The target is a site-specific integrase from Halobacteria, possibly just one domain of it.

Target sequence: MSLEPIDAESALELYLADKENELSEASLKGHKYRLGHFVRWCDEQEIENLNTLTGRQLHRYRLWRREDGDLNKVSEKTQMDTLRVFIRWLESIDGVEQDLSQKVLSPSITPDETSET

Starting minibinder sequence: SEEARLEVIARFFALMPGKEKQYIEESKEYEKLAEKSGGKEKEEYLRKAKRAKRKAQGAFNTMLLAARLFA

Predicted complex (target, then binder):
Amino acid sequence: MSLEPIDAESALELYLADKENELSEASLKGHKYRLGHFVRWCDEQEIENLNTLTGRQLHRYRLWRREDGDLNKVSEKTQMDTLRVFIRWLESIDGVEQDLSQKVLSPSITPDETSET
Amino acid sequence: SEEARLEVIARFFALMPGKEKQYIEESKEYEKLAEKSGGKEKEEYLRKAKRAKRKAQGAFNTMLLAARLFA
């Protein structure tokens, strides 16, 4: 199975273009902002071709992003859920290994503390 | 739809040539800095120049990929 070479910055631009007629303007802005952090991280890590992206690297990103943004669990979950959608899209264009999106983990959010009684 | 796909392609092709040109120019600037440098500083500028060239090639290759996927 041949993967298509692609970098994170170019992939994000293509993703946003592809999703423009599927997502609201507000959702697109949110995805662009949140995924921009992943593009920045890839640049800092010198990850130039996403074909070799691994679950271990995505776990490192999760930890890095939490510290970088001082994120609470809800914000971290939102960031990682958005990343999972992007990674699944990358699978659909053969930009990353199949099933890589399953390795994008989010923190578990407990129900509100209305007290379990 | 066919119209939505054509709009995606048109907007992407309006954006990506500018990014490609930007990175080509960046590479040339790093090459100029390398010519004025020596030792490890020169090696670092040459590394940055090569990286900028790869980014320019990435923008171009992504335009080709978009044409295959969405045209």
């Amino acid at each position: 199975m041949s993967l298509e070479p692609i970098d994170a910055e170019s992939a994000l631009e293509l993703y946003l273009a592809d999703k423009e007629n599927e997502l609201s303007e507000a959702s697109l802005k949110g995805h662009k902002y949140r995924l921009g952090h992943f593009v920045r991280w890839c640049d800092e890590q010198e990850i130039e071709n996403l074909n070799t992206l691994t679950g271990r690297q995505l776990h490192r990103y999760r930890l890095w992003r939490r510290e970088d943004g001082d994120l609470n669990k809800v914000s971290e979950k939102t960031q990682m859920d958005t990343l999972r959608v992007f990674i699944r899209w990358l699978e659909s264009i053969d930009g990353v290994e199949q099933d890589l999106s399953q390795k994008v983990l989010s923190p578990s959010i407990t129900p509100d503390e209305t007290s379990e009684t | 739809s066919e119209e939505a796909r054509l709009e995606v392609i048109a907007r992407f092709f309006a954006l990506m040539p500018g990014k490609e040109k930007q990175y080509i120019e960046e590479s040339k600037e790093y090459e100029k800095l390398a010519e004025k440098s020596g030792g490890k500083e020169k090696e670092e500028y040459l590394r940055k120049a090569k990286r900028a060239k790869r980014k320019a090639q990435g923008a171009f290759n992504t335009m080709l990929l978009a044409a295959r996927l969405f045209a």

Every structure and effect on binding described here is a computed prediction, not a measurement.

## Step 1

Is the replacement Q57K expected to make this binder stickier to the target?

Result: No, it is predicted to be less sticky. Binder Q57, in helix 2, has no stable contact with the target, and with lysine there the complex cannot be modelled reliably. No lost contact explains the decline. The starting design remains the incumbent, the best design so far.

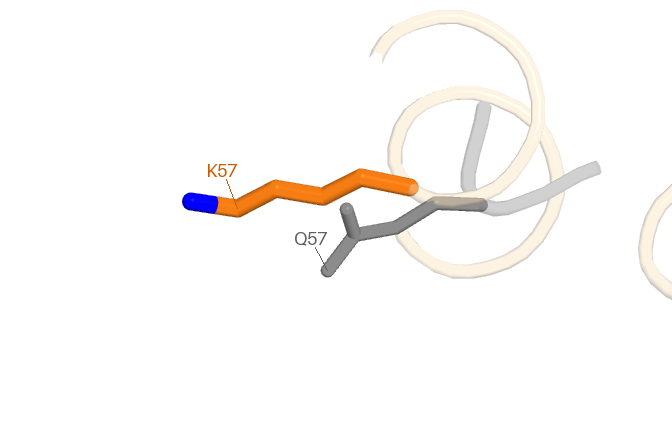
Binder Q57K, with the old side chain gray and the new one orange; target residues, blue in close-ups, are too distant to appear here. Dashes in these pictures mark polar contacts in a single prediction; the discussion ignores those that don't recur across predictions.

## Step 2

Is the K50E variant predicted to strengthen or weaken binding to the target?

Result: Neither; predicted binding stays about the same. Position 50 of binder helix 2 makes no lasting target contact as either lysine or glutamate, which probably explains why it tolerates a charge reversal. The incumbent stays.

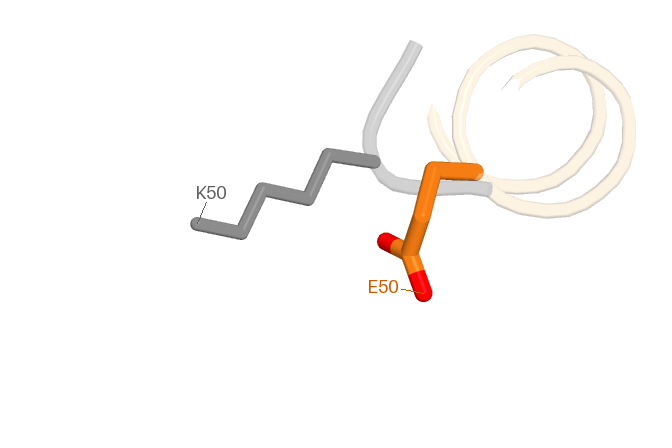
Binder K50E, with no target residue near enough to draw.

## Step 3

Is modelled binding worse or better with F12L, Y23F and A34S together?

Result: Worse. All three lie in binder helix 1. In the incumbent, F12 rests against target E13 and L14, Y23 hydrogen-bonds to target E9, and A34 has no regular partner on the target. Leucine offers less surface than phenylalanine, and Y23F removes a hydroxyl. The variant's placement is uncertain, and this step cannot apportion the blame. None is kept.

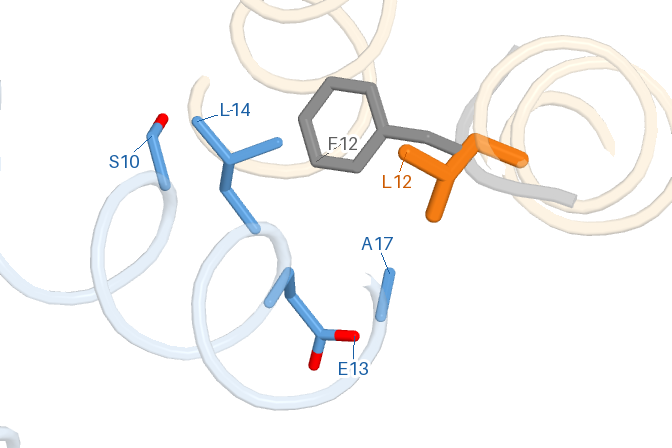
Binder F12L beside target S10, E13, L14 and A17.

## Step 4

True or false: the variant with R11Y, L65F and F70E is predicted to bind less tightly than the incumbent.

Result: True, far less tightly. Binder R11, in helix 1, forms a salt bridge with target E20 that tyrosine cannot reproduce. In helix 2, L65 lies against target E4, and F70 against target L14 and D18. F70E puts a negative charge near a hydrophobic residue and an acid, a plausible mismatch. No dependable arrangement emerges, and any of the three could be responsible, so the incumbent stands.

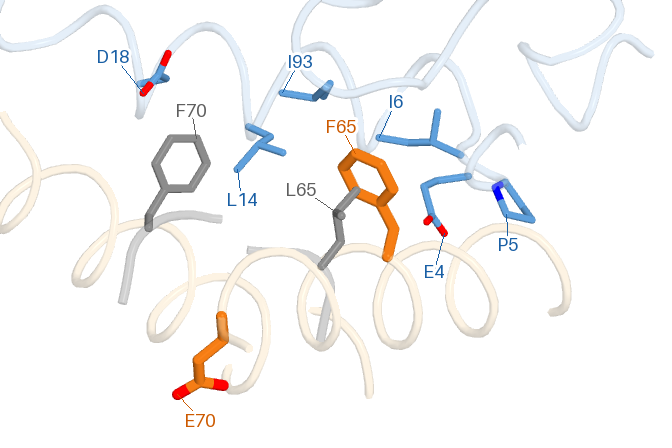
Binder L65F and F70E with target E4, P5, I6, L14, D18 and I93.

## Step 5

True or false: R54P with A59I would boost the binder's predicted affinity.

Result: False; predicted affinity drops sharply. In binder helix 2, R54 makes a salt bridge with target E48, while A59 only grazes target S10. Proline removes the charge and lacks the backbone NH that a helix needs, making it the likelier culprit, though the larger isoleucine may contribute. The variant has no clear docking position and is discarded.

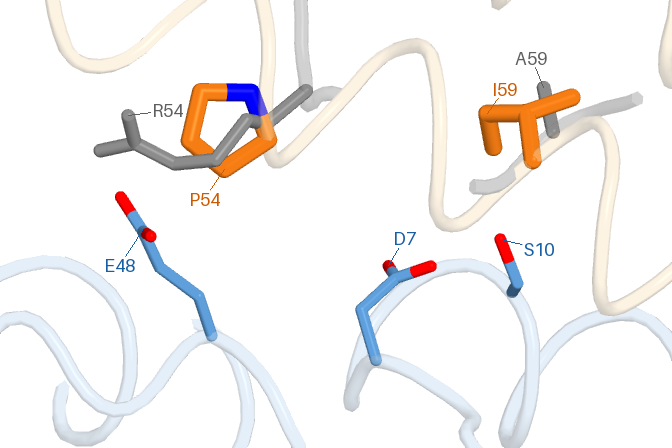
Binder R54P and A59I with target D7, S10 and E48.

## Step 6

How is the Y23F variant predicted to fare against the target compared with the incumbent?

Result: It fares worse, and its position on the target becomes uncertain. Phenylalanine keeps the ring of binder Y23 but lacks the hydroxyl that bonds to target E9, so that hydrogen bond appears to matter. This replacement alone could account for the decline in step 3. Tyrosine stays.

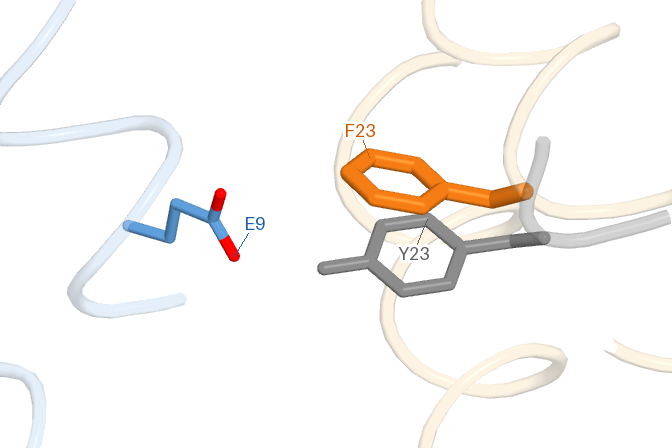
Binder Y23F next to target E9.

## Step 7

Does R68Y make the binder stickier in the prediction?

Result: No, less sticky. Near the end of helix 2, binder R68 forms a salt bridge with E4, in a target loop. Neutral tyrosine cannot supply that attraction, which may be why the variant finds no convincing placement. The incumbent keeps its arginine.

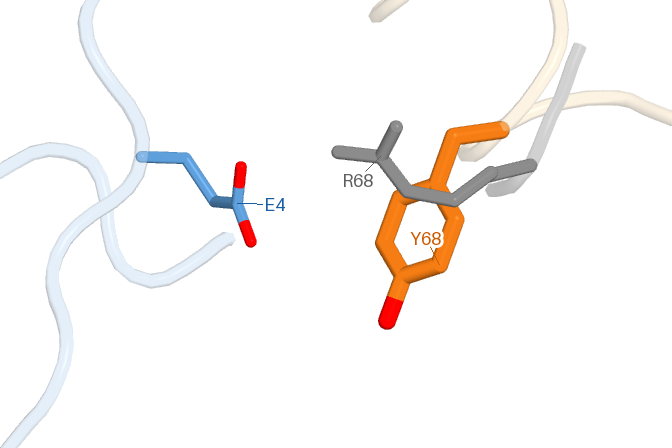
Binder R68Y next to target E4.

## Step 8

Is the L69F variant predicted to strengthen or weaken binding?

Result: It is predicted to weaken it. Binder L69, late in helix 2, makes a hydrophobic contact with I93 in a target helix. Phenylalanine is hydrophobic too, but larger and flatter, so shape is a reasonable explanation. Its actual contacts cannot be read from the uncertain model. Leucine is retained.

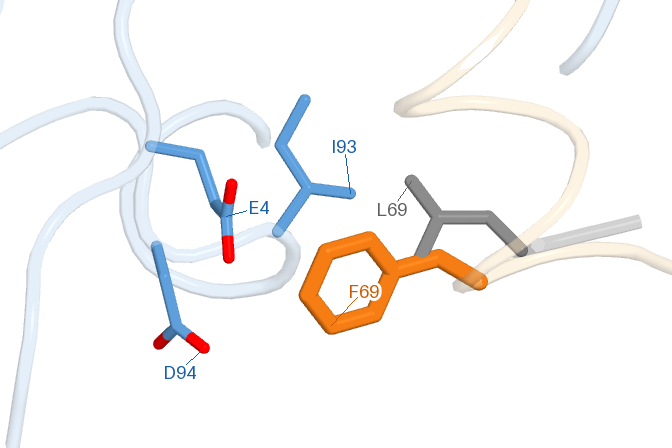
Binder L69F near target E4, I93 and D94.

## Step 9

Is predicted binding worse or better with R51N?

Result: Much worse. From helix 2, binder R51 forms salt bridges with target D43 and E48, hydrogen-bonds to the backbone of D43 and leans against target E46. Asparagine has neither the reach nor the charge to serve this acidic cluster, and no trustworthy complex is found. R51 looks like an anchor, and it stays.

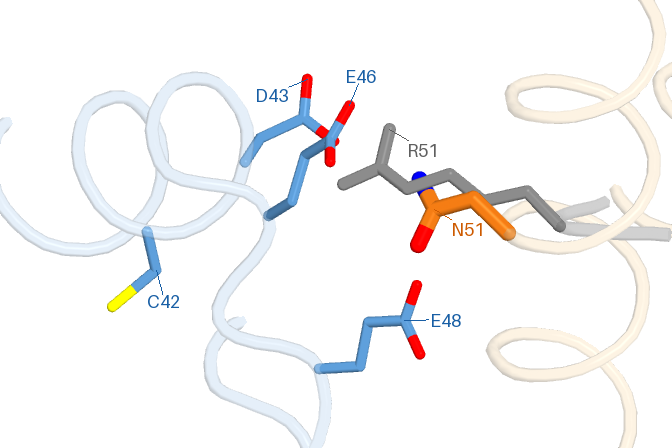
Binder R51N with target C42, D43, E46 and E48.

## Step 10

True or false: the T62M variant is expected to bind less tightly than the incumbent.

Result: True, and by a wide margin. Binder T62, in helix 2, sits against the small S10 of a target helix. The longer methionine may not fit where the two chains come so close, although the model is too uncertain to demonstrate a clash. The incumbent is unchanged.

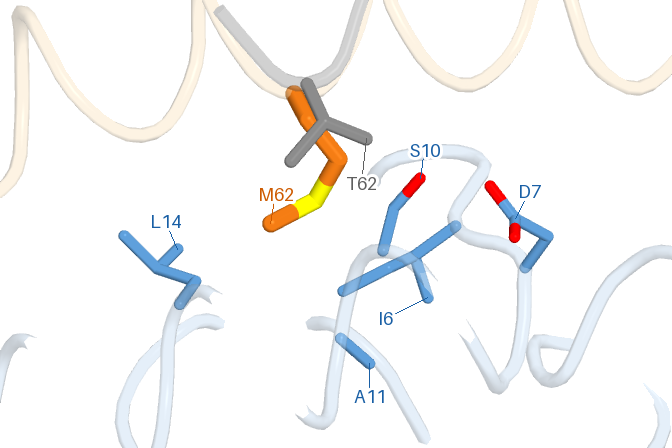
Binder T62M among target I6, D7, S10, A11 and L14.

## Step 11

True or false: L69F with F70Q would raise the computed affinity for the target.

Result: False; computed affinity falls steeply, with no well-defined complex. In the incumbent, binder L69 touches target I93, and F70 covers target L14 and D18. The drop exceeds that of L69F alone, suggesting an added cost when polar glutamine replaces the ring over L14. Step 4, which also makes position 70 polar, fits that reading. Both replacements are dropped.

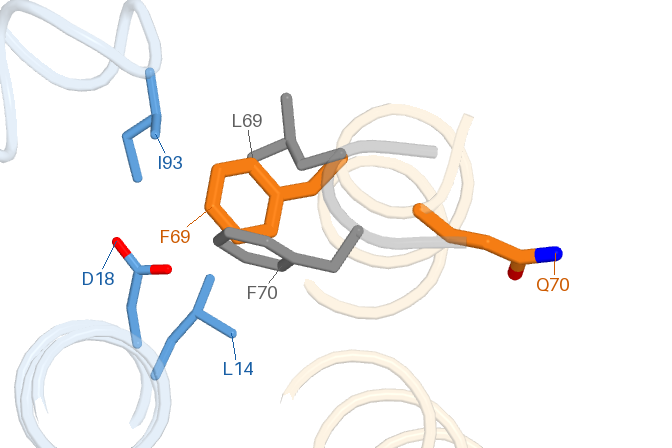
Binder L69F and F70Q with target L14, D18 and I93.

## Step 12

Briefly, how should the variant with R11N and F12L fare against the target, relative to the incumbent?

Result: It is predicted to fare far worse and cannot be placed with confidence. Asparagine gives up the charge that binder R11 offers target E20, while leucine shrinks the side chain lying over target E13 and L14. These helix 1 neighbours probably matter, but their separate shares are unknown. The incumbent holds.

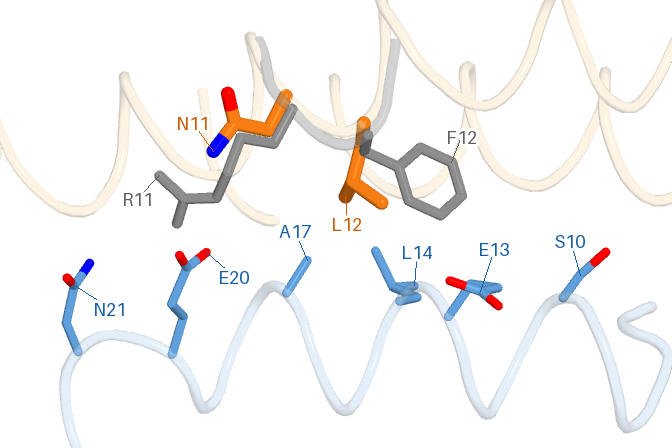
Binder F12L and R11N facing target S10, E13, L14, A17, E20 and N21.

## Step 13

Do R47K and L65I together make the modelled binder stickier?

Result: No, about equally sticky. In helix 2, lysine preserves the salt bridge from binder position 47 to target E46. Isoleucine at 65 still meets target E4 and also reaches I6, L14 and I93. Binder V8 gains contact with target E20, and binder L69 with target L14 and D18. The conserved chemistry seems tolerated, but the extra contacts bring no predicted advantage, and neither replacement is carried forward.

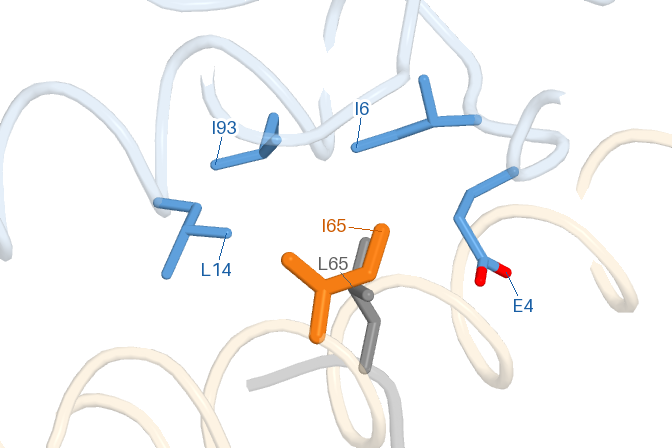
Binder L65I with target E4, I6, L14 and I93.

## Step 14

Is the variant with A4F and L65F predicted to strengthen or weaken binding?

Result: It is predicted to weaken it greatly. Binder A4, early in helix 1, touches target N21, and L65 touches target E4. Both become bulky rings, and the binding arrangement is no longer clear. Crowding would fit the tolerance of isoleucine at 65 and the decline in step 4, but L65F is not isolated in either case. The starting design is still the incumbent.

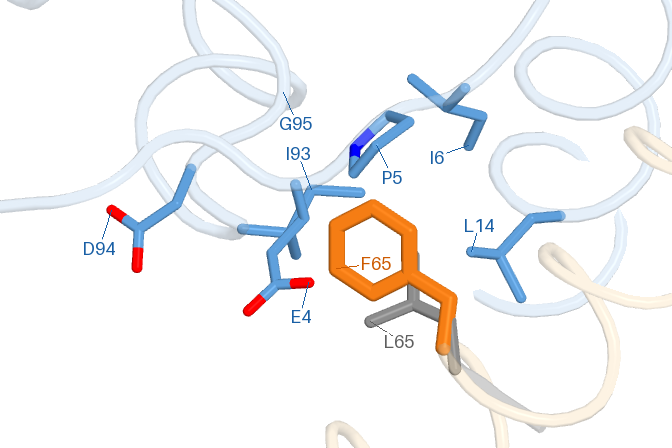
Binder L65F near target E4, P5, I6, L14, I93, D94 and G95.

## Step 15

Is computed binding worse or better with R51P and R54K?

Result: Far worse, with no reliable placement. Lysine retains the charge that binder R54 presents to target E48. Proline, however, removes the side chain with which R51 engages target D43, E46 and E48, and may distort helix 2. Step 9 makes R51P the main suspect, without clearing R54K. Neither is adopted.

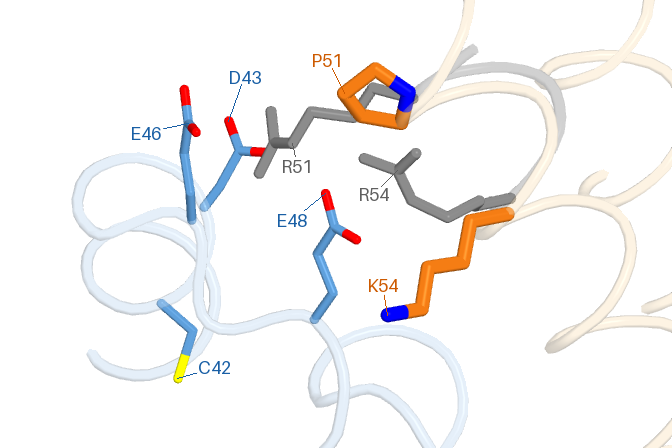
Binder R51P and R54K, laid onto the earlier design's pose, with target C42, D43, E46 and E48.

## Step 16

True or false: the variant with K53G, G58N and A59V is predicted to bind less tightly than the incumbent.

Result: False; it is predicted to bind more tightly. All three are in binder helix 2. G58 only skims target D7 and S10, whereas asparagine settles against D7, perhaps filling space that glycine leaves empty. Valine at 59 brushes target S10 as lightly as alanine does, and position 53 has no steady partner before or after. Binder M16 also gains contact with target E13. No single replacement can claim the gain, and all three enter the new incumbent.

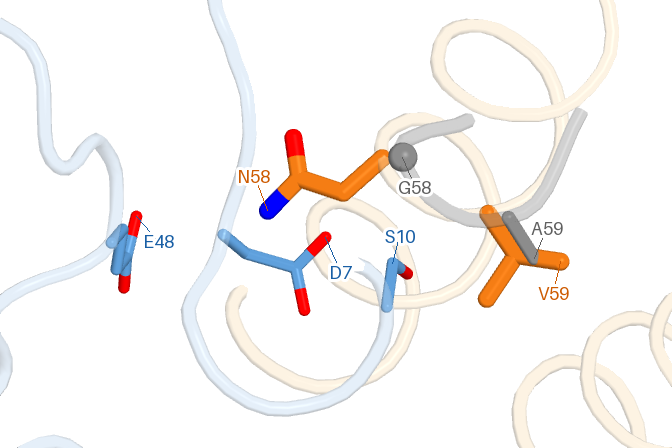
Binder G58N and A59V with target D7, S10 and E48.

## Step 17

True or false: the binder replacements E20M and K42R would boost predicted affinity.

Result: True, predicted affinity rises substantially. Neither binder position 20, in helix 1, nor 42, in helix 2, holds a steady target contact before or after, so the contacts do not explain the gain. Removing a negative charge might suit this acidic target, although the charge reversal in step 2 makes little difference. An effect on the binder's own fold is also possible. Both replacements join the incumbent.

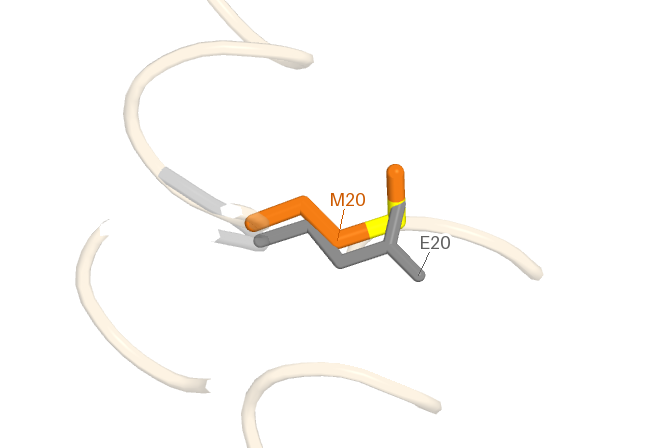
Binder E20M, with no target residue close enough to show.

## Step 18

In short, how is the P17S variant expected to fare against the target compared with the incumbent?

Result: It fares better. Binder position 17 has no persistent target contact as either residue, but the interface shifts. Binder V8 now meets target E20 instead of D18, and binder F12 gains target A17. Binder R11 stops lying against target E20 but keeps the salt bridge, and binder A66 loses touch with target L14. Serine restores a backbone NH within helix 1, which may let the helix sit more favorably. This variant becomes the incumbent.

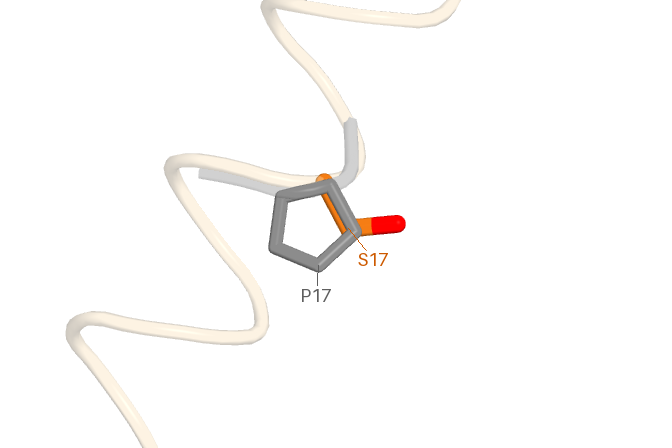
Binder P17S, with no target residue within drawing range.

## Step 19

Are R51L and N58T together predicted to make the binder stickier?

Result: No, far less sticky. Leucine at binder position 51 still touches target E46 and E48, but loses the salt bridges to D43, E46 and E48 and the hydrogen bond to the D43 backbone. Threonine at 58 keeps target D7 and adds P5 and I6.

Elsewhere, binder K19 leans on target E9 instead of E13, while binder K55 and N61 gain contact with target E48 and P5, respectively. Binder R11 loses its salt bridge to target E20, and binder F12 leaves target A17. Given step 9, losing R51 is the likeliest cause, though N58T is not tested alone. The incumbent stays.

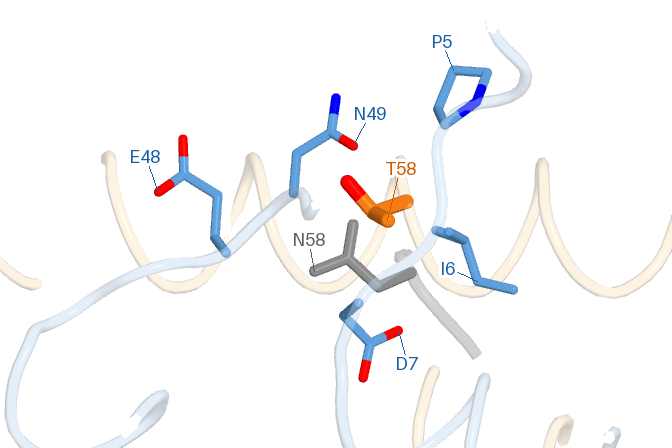
Binder N58T with target P5, I6, D7, E48 and N49.

## What this target wants from a binder

The best design is the one from step 18, carrying P17S, E20M, K42R, K53G, G58N and A59V. It has a confidently modelled interface and is predicted to bind far better than the starting design.

Final sequence: SEEARLEVIARFFALMSGKMKQYIEESKEYEKLAEKSGGKEREEYLRKAKRAGRKAQNVFNTMLLAARLFA

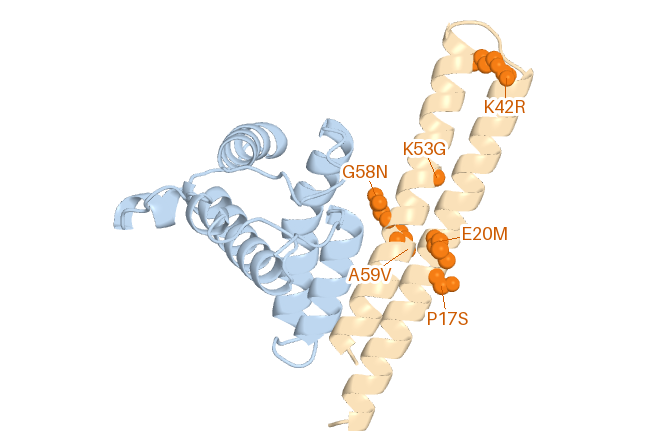
The final complex, with the target pale blue, the binder pale orange and the side chains that differ from the start as orange spheres.

The predictions favor positive side chains facing the target's acids. Binder R51 is the clearest case, since every variant lacking it does far worse. Binder R47, R54 and K55 engage the same cluster of target D43, E46 and E48, and lysine appears acceptable at 47. Binder R68 pairs with target E4, R11 with target E20, and K19 with target E9 and E13. Binder Y23 seems to need its hydroxyl for target E9.

They also favor hydrophobic side chains of suitable size. Binder V8, F12, L15, M16 and F70 cover the target helix from S10 to E20, with both phenylalanines on L14. Aliphatic residues suit binder positions 65 and 69, near target E4 and I93, while compact T62 and N58 fit against target S10 and D7.

The predictions discourage removing interface charges, introducing helical prolines, and adding bulk at binder positions 62 and 69. Rings at 4 and 65 and polar residues at 70 also look unfavorable, though that evidence comes from combined replacements. More contacts do not guarantee better predicted binding, and positions away from the interface deserve attention, because the large gain in step 17 comes from two of them.